Mutating a minibinder against a PPC domain-containing protein

The target is a PPC domain-containing protein: MKTLEHGGASQVVIVALEPGEMLLESIREAVAARDIRNGVVVSGIGTLKTCRMHYITHTDFPPEDAFFTVRGPLELVSVSGIIADGQPHLHITVSEGEDQVWAGHLEPESEVAYLAEIAILVFNALEMTRRKDPRRKVSLLGPKG

The starting binder is: MVKIFINVSLRDEDRDKAKSAVEEAVDIVRANLDDPFGRRTFTADVDDIRVNAYPKKGDIRVLVYPADRH

Backbone model:
């Protein structure tokens, strides 16, 4: 187990997306444009026309992913995750109608329907990165320095 | 006028992979400029680096970053 602590000042960045904008791509543009190195996407809600994501197919090592796309009117219930070394790692939950929910790792090509609203907390004094464990083939969060 | 934005966000350990990824990004831009229906979203992985091109209000945006899995 590793613990990483931020005790300094933080700022909030709000990303407001319009119809037809791409969810992950727009979040990555905002992160790059504002040089956000370390932070957390604490809230993301809205509506999507399509959602592309992946999920794990087993719990053995090395991991294996499967990808899928959901088309239709979707509620964006949540998107969240940690930004380390300028790289967001985001999971997403969407719903359709009264009784269908999908969740997984957010992928490119997820298109906003009416709007999406994303809140990012920026950590100015914490430096994080992810490093691949060569034996287990997974990237793990840790201190950059 | 069409603006082309290429943003490369890689870690120092990925520096040796950057040339191939940037070359792919340039090729995608060329293909998008030649396509009469152009400005489609495109995603490719080159040596665990993701190149993601997409249209934004008549411009072409390209993001280059480490492919994130699991």
């Amino acid at each position: 187990m590793k613990t990483l602590e931020h005790g300094g000042a933080s700022q909030v960045v709000i990303v407001a997306l319009e119809p037809g904008e791409m969810l992950l791509e727009s979040i990555r543009e905002a992160v790059a444009a504002r040089d956000i190195r370390n932070g957390v996407v604490v809230s993301g809600i809205g509506t999507l026309k399509t959602c592309r994501m992946h999920y794990i197919t087993h719990t053995d090592f090395p991991p294996e992913d499967a990808f899928f796309t959901v088309r239709g009117p979707l509620e964006l219930v949540s998107v969240s995750g940690i930004i380390a070394d300028g790289q967001p790692h985001l999971h997403i939950t969407v719903s359709e109608g009264e009784d269908q929910v999908w969740a997984g790792h957010l992928e490119p090509e997820s298109e906003v329907a009416y709007l999406a609203e994303i809140a990012i907390l920026v950590f100015n004094a914490l430096e994080m990165t992810r490093r691949k464990d060569p034996r287990r083939k997974v990237s793990l969060l840790g201190p950059k320095g | 006028m069409v603006k082309i934005f290429i943003n490369v966000s890689l870690r120092d350990e990925d520096r040796d992979k950057a040339k191939s990824a940037v070359e792919e990004a340039v090729d995608i831009v060329r293909a998008n400029l030649d396509d009469p229906f152009g400005r489609r979203t495109f995603t490719a992985d080159v040596d665990d680096i993701r190149v993601n091109a997409y249209p934004k209000k008549g411009d072409i945006r390209v993001l280059v970053y480490p492919a994130d899995r699991h």

Every structure and binding effect described here is computed, not measured.

Trial 1: What do p.Thr41Ala and p.Tyr54Phe, in the binder's second and third strands, do to the starting design?

Result: The variant is predicted to bind much more weakly. Originally, Thr41 rests against target Glu109, while Tyr54 lies on target Glu25 and Glu29, hydrogen-bonding to the latter. Both mutations remove a hydroxyl, but the variant cannot be placed reliably, so the cause is unclear.

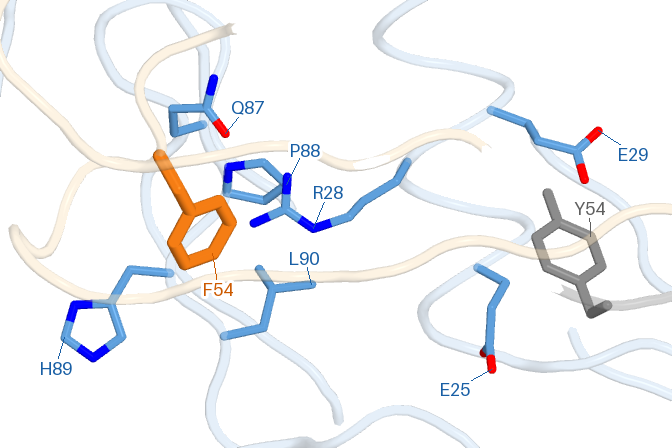
The p.Tyr54Phe variant overlaid on the earlier pose, with the old side chain gray, the new one orange and target residues, including Glu25 and Glu29, blue. Throughout, dashed lines are the polar contacts of just the one model drawn; the text counts only contacts that most of the models share.

Trial 2: How about p.Leu63Thr in the fourth strand and p.Arg69Ala in the tail?

Result: Predicted binding is about the same, so the starting design remains the current lead. The binder shifts: position 63 trades target Glu25, Arg28 and Glu29 for Pro108, and position 69 trades target Phe67 for His89. New contacts elsewhere may offset lost bonds to target Glu29.

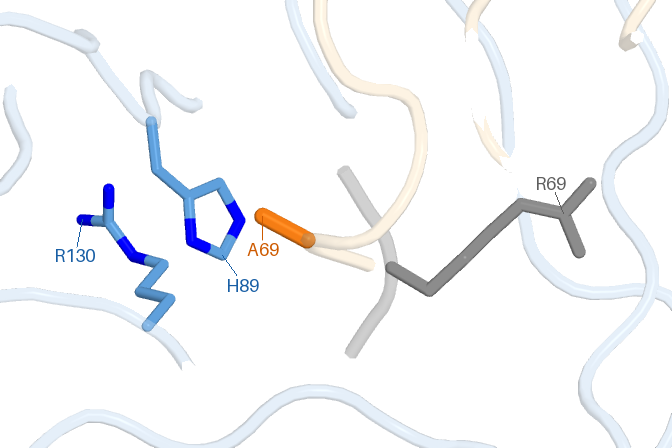
The p.Arg69Ala site near target His89 and Arg130, with the old binder overlaid on the new pose.

Trial 3: What follows from p.Arg50Tyr and p.Tyr65Gln, in the third and fourth strands?

Result: Together they are predicted to diminish binding sharply. Arg50's salt bridge to target Glu107 goes, as does the Tyr65 ring against target Arg28. No dependable arrangement emerges to show which change matters.

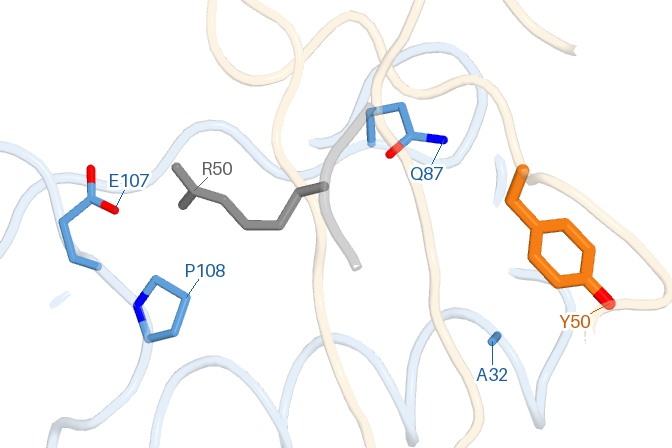
The p.Arg50Tyr variant overlaid on the earlier pose near target Glu107 and Pro108.

Trial 4: What if third-strand p.Lys56Asn accompanies p.Tyr65Ala?

Result: This design is predicted to bind far more weakly, and its position is uncertain. Neutral asparagine cannot reproduce Lys56's salt bridges to target Glu21 and Glu29, and alanine offers target Arg28 little surface. Either loss could contribute.

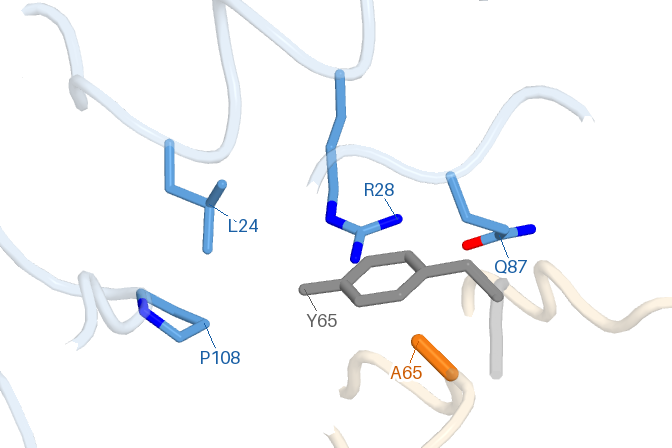
The p.Tyr65Ala site with target Leu24 and Arg28.

Trial 5: How do p.Arg11Lys in a loop and p.Thr43Ile in the second strand fare?

Result: They are predicted to diminish binding greatly, leaving no convincing complex. In the current lead, Arg11 hydrogen-bonds to the backbone of target Arg130, and Thr43 to target Glu109. Lysine's shorter reach or isoleucine's lack of a hydroxyl may be responsible.

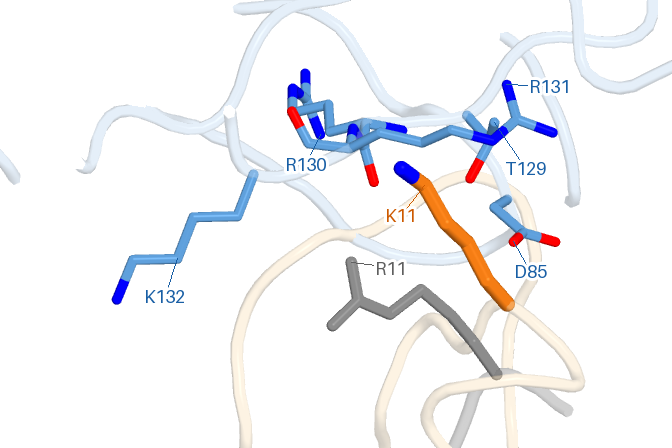
The p.Arg11Lys variant overlaid on the earlier pose beside target Arg130.

Trial 6: What about p.Arg50Glu and p.Tyr54Met, both in the third strand?

Result: The variant is predicted to bind much more weakly, with no trustworthy placement. Glutamate may repel target Glu107, Arg50's former partner, while methionine removes the ring covering target Glu25 and Glu29.

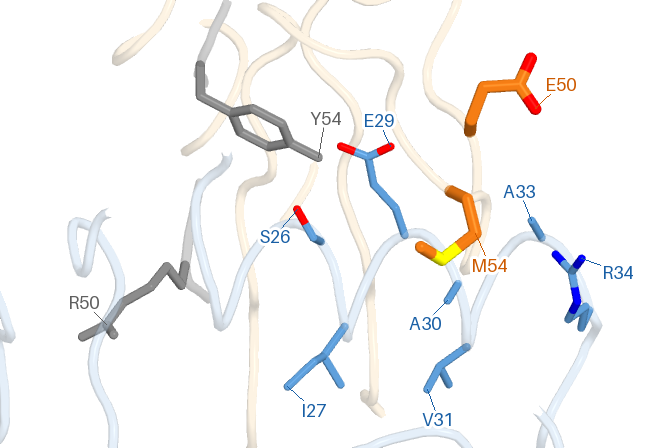
The p.Arg50Glu and p.Tyr54Met variant overlaid on the earlier pose, with target Ser26, Glu29 and Ala33.

Trial 7: What comes of p.Ala44Ile and p.Asn52Val, in the second and third strands?

Result: Predicted binding is essentially unchanged, and neither mutation is kept. Position 44 makes no lasting target contact in either form. Valine sits against target Glu25 and Pro108 just as asparagine does, suggesting that this spot needs no amide.

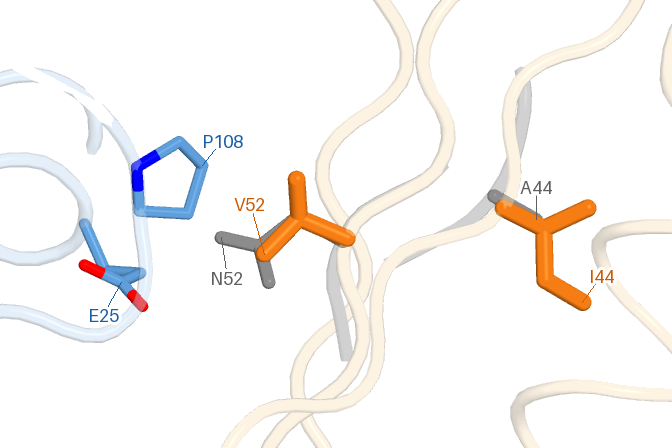
The p.Ala44Ile and p.Asn52Val sites, with target Glu25 and Pro108.

Trial 8: What happens when p.Arg50Tyr joins p.Asn52Val?

Result: This design is predicted to bind more tightly and becomes the current lead. Tyr50 replaces the salt bridge to target Glu107 with a hydrogen bond and lies against both Glu107 and Pro108. Val52 still touches target Glu25 and Pro108. The ring and valine may cover the nonpolar proline well enough to outweigh losses at target Gln87 and Glu29. Since p.Arg50Tyr also appears in trial 3, suspicion there shifts toward p.Tyr65Gln.

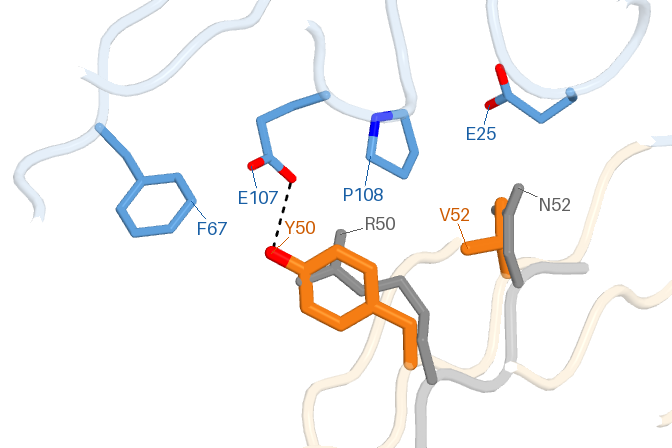
The p.Arg50Tyr and p.Asn52Val sites around target Glu25, Glu107 and Pro108.

Trial 9: What is the effect of p.Lys56Glu and p.Arg61Glu, in the third and fourth strands?

Result: The pair is predicted to diminish binding severely. In the current lead, Lys56 forms a salt bridge with target Glu29 and Arg61 grazes it. Two acids here would probably repel that glutamate, though no reliable structure confirms this.

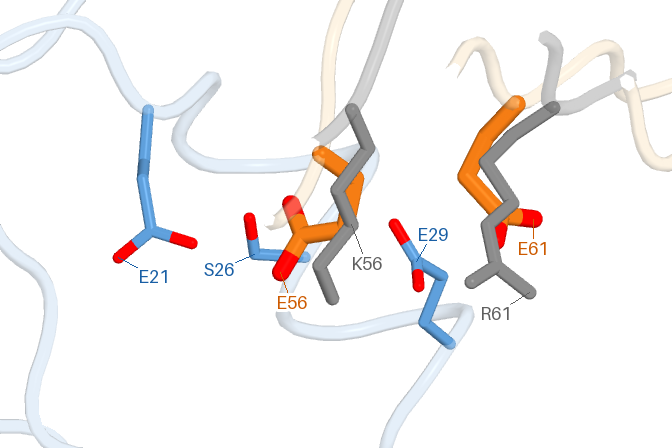
The p.Lys56Glu and p.Arg61Glu variant overlaid on the earlier pose near target Glu21 and Glu29.

Trial 10: How do p.Thr41Ala and p.Tyr54Phe behave in the current lead?

Result: They are predicted to boost binding, and both are kept. Ala41 settles against target Glu109, which Thr41 only brushes. Phe54 gives up the hydrogen bond to target Glu29 but stays against Glu25 and Glu29 and adds Met22, a suitably nonpolar partner. Binder Arg61 also regains its salt bridge. The same mutations fare badly in trial 1, so their effect evidently depends on binder positions 50 and 52.

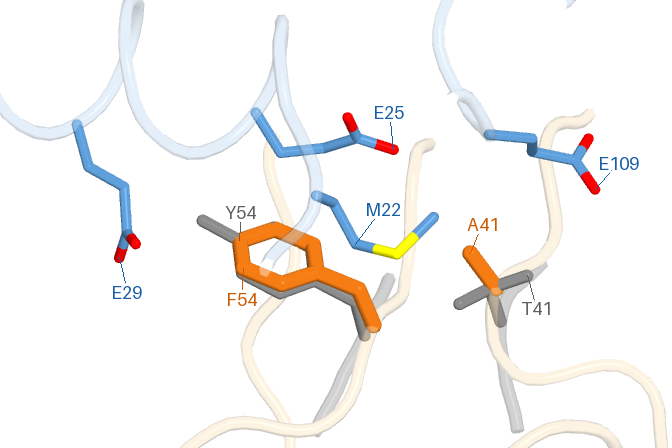
The p.Thr41Ala and p.Tyr54Phe sites with target Met22, Glu25, Glu29 and Glu109.

Trial 11: What do p.Arg39Ser in a loop and p.Asp68His in the tail bring?

Result: Predicted binding holds roughly level, and the current lead stays. Ser39 loses arginine's salt bridge to target Glu109. Like aspartate, His68 contacts target His89 and His105, now hydrogen-bonding to His89 and making a backbone bond with His105, which may compensate.

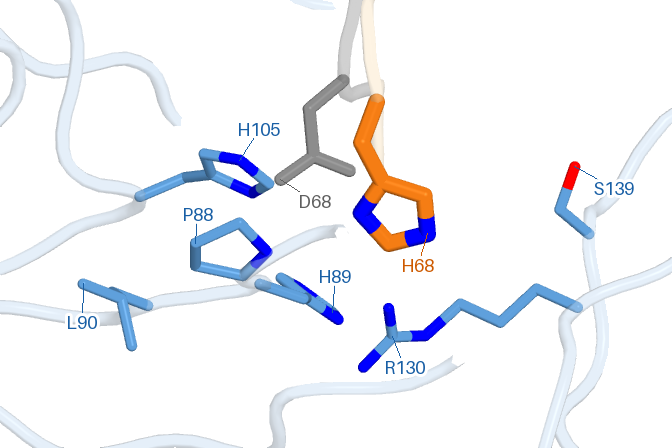
The p.Asp68His site beside target His89 and His105.

Trial 12: How does the loop mutation p.Arg40Ile combine with p.Val52Ile?

Result: The variant is predicted to bind far more weakly and has no credible docked position. Isoleucine cannot replace Arg40's salt bridge to target Glu111 or its hydrogen bond to the target Gly20 backbone. The larger Ile52 might also crowd target Glu25 and Pro108.

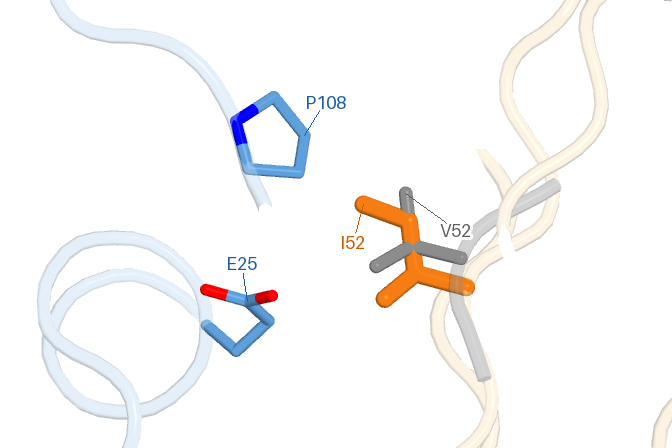
The p.Val52Ile site with target Glu25 and Pro108.

Trial 13: What about p.Arg39Lys with p.Lys56Ala?

Result: These mutations are predicted to diminish binding. Lys39 preserves the salt bridge to target Glu109, whereas Ala56 loses the one to target Glu29. That makes position 56 the likelier cause, although binder His70 also loses a backbone bond with target His54.

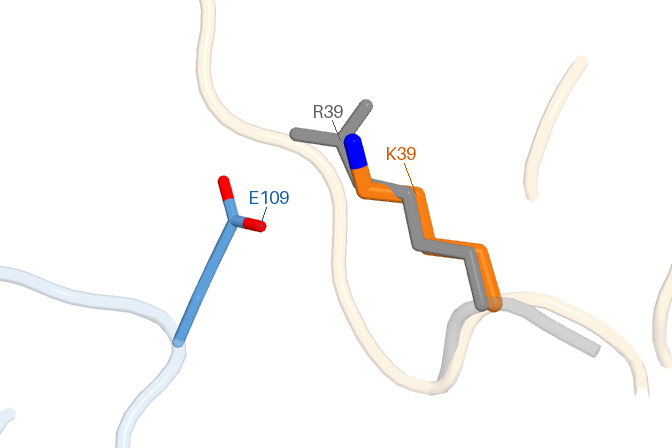
The p.Arg39Lys site beside target Glu109.

Trial 14: What follows from the loop mutation p.Leu33Met together with p.Arg61His?

Result: The design is predicted to bind more tightly, and both mutations enter the current lead. His61 exchanges arginine's salt bridge to target Glu29 for a hydrogen bond and close packing, while position 33 has no persistent target contact before or after. A snug fit of the polar ring is a plausible explanation, but neither mutation is tested alone.

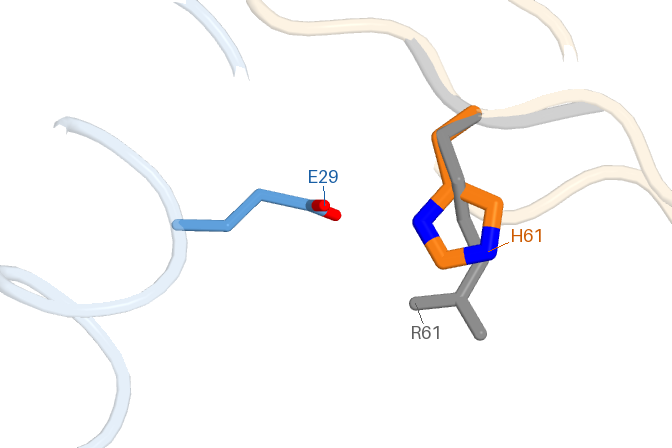
The p.Arg61His site beside target Glu29.

Trial 15: How do p.Pro36Ala in a loop and p.Asp68Gln fare?

Result: They are predicted to diminish binding greatly. Ala36 loses a glancing contact with target Lys49, and Gln68 keeps the backbone bond with target His105 but not aspartate's side-chain bond. Binder Arg39 and Arg40 also lose their salt bridges, perhaps because their loop loosens without proline.

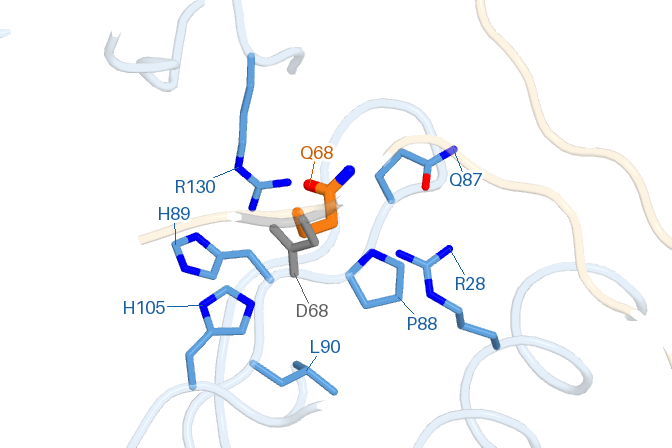
The p.Asp68Gln site among target Gln87, His89 and His105.

Trial 16: What happens with p.Phe54Glu and p.Asp68Thr?

Result: This variant is predicted to bind much more weakly, and its placement is unresolved. Glutamate replaces a ring lying on target Met22, Glu25 and Glu29 with a charge those acids probably repel. Threonine may also fail to reproduce Asp68's side-chain bond to target His105.

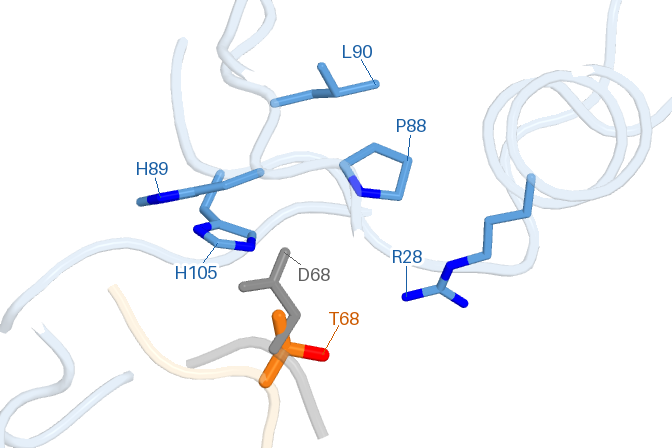
The p.Asp68Thr site near target His89 and His105.

Trial 17: What if p.Val52Leu accompanies p.Asp68Gln?

Result: The combination is predicted to diminish binding steeply. Leu52 still touches target Glu25 and Pro108, but binder Arg40 loses its bonds and Ala41 leaves target Glu109, possibly displaced by the added bulk. Gln68 again lacks the side-chain bond to target His105, so it could equally be the cause.

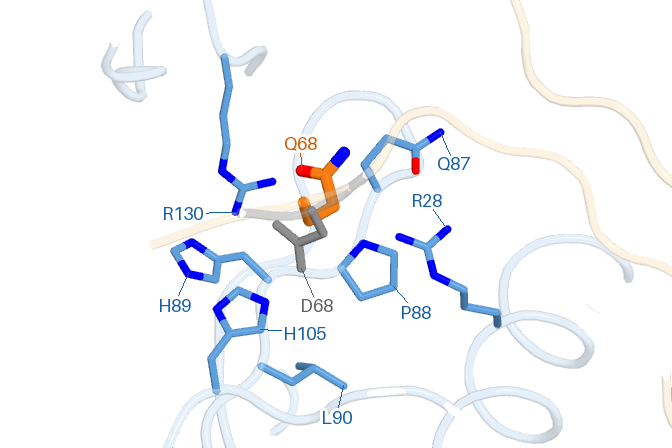
The p.Asp68Gln site with target His89, Leu90 and His105.

Trial 18: What comes of p.Tyr50Arg and p.Arg69His?

Result: The variant is predicted to bind more weakly and is set aside. Arg50 restores the salt bridge to target Glu107 but gives up tyrosine's packing against Glu107 and Pro108. Whereas Arg69 forms a salt bridge with target Asp65 and leans on Phe67, His69 merely skims target His54 and Asp65. Neighboring binder His70 loses its backbone bonds too, so both sites may contribute.

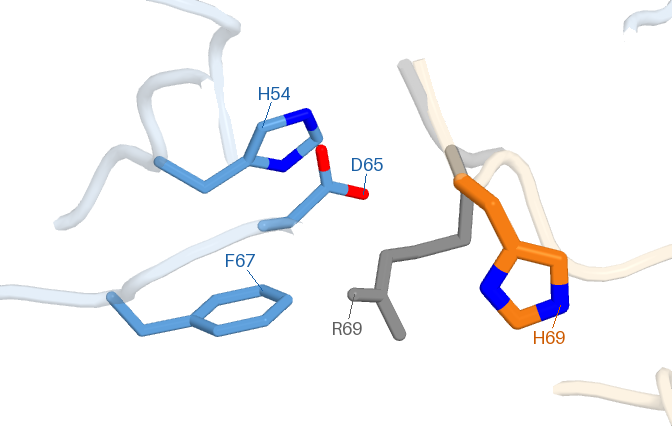
The p.Arg69His site with target His54, Asp65 and Phe67.

The best design comes from trial 14 and is predicted to bind far more tightly than the start. It carries p.Leu33Met, p.Thr41Ala, p.Arg50Tyr, p.Asn52Val, p.Tyr54Phe and p.Arg61His, and its interface is modelled with confidence.

Its sequence is: MVKIFINVSLRDEDRDKAKSAVEEAVDIVRANMDDPFGRRAFTADVDDIYVVAFPKKGDIHVLVYPADRH

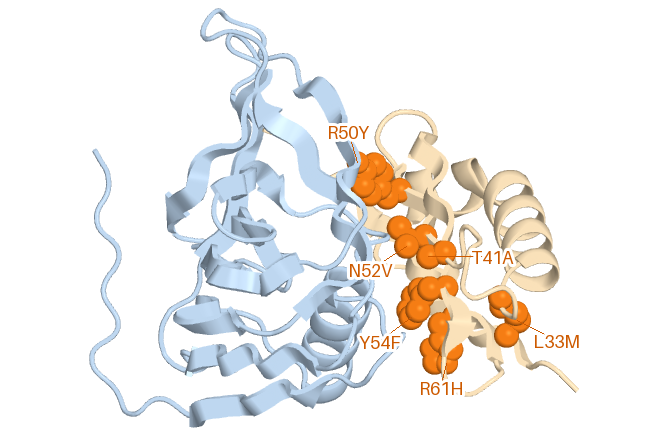
The whole final complex, with the target pale blue, the binder pale orange and side chains that differ from the start as orange spheres.

What does this target want? Although the site is acidic, the predictions favor close packing at its center: binder Tyr50 on target Glu107 and Pro108, a compact Val52 on target Glu25 and Pro108, an aromatic Phe54 across target Met22, Glu25 and Glu29, and a small Ala41 beside target Glu109. They also favor keeping binder Tyr65 against target Arg28.

Around that center, the predictions favor polar partners: a positive Lys56 and a hydrogen-bonding His61 for target Glu29, Thr43 for target Glu109, and Arg40 for target Glu111. In the binder's tail, Asp68 bonds to target His105, with histidine apparently tolerated in its place, while Arg69 and His70 hold target Asp65.

Because the mutations come in pairs, these preferences are inferences. With that caution, the predictions favor avoiding acids at binder positions 50, 54, 56 and 61, side chains bulkier than valine or asparagine at 52, loss of the ring at 65, and glutamine or threonine at 68.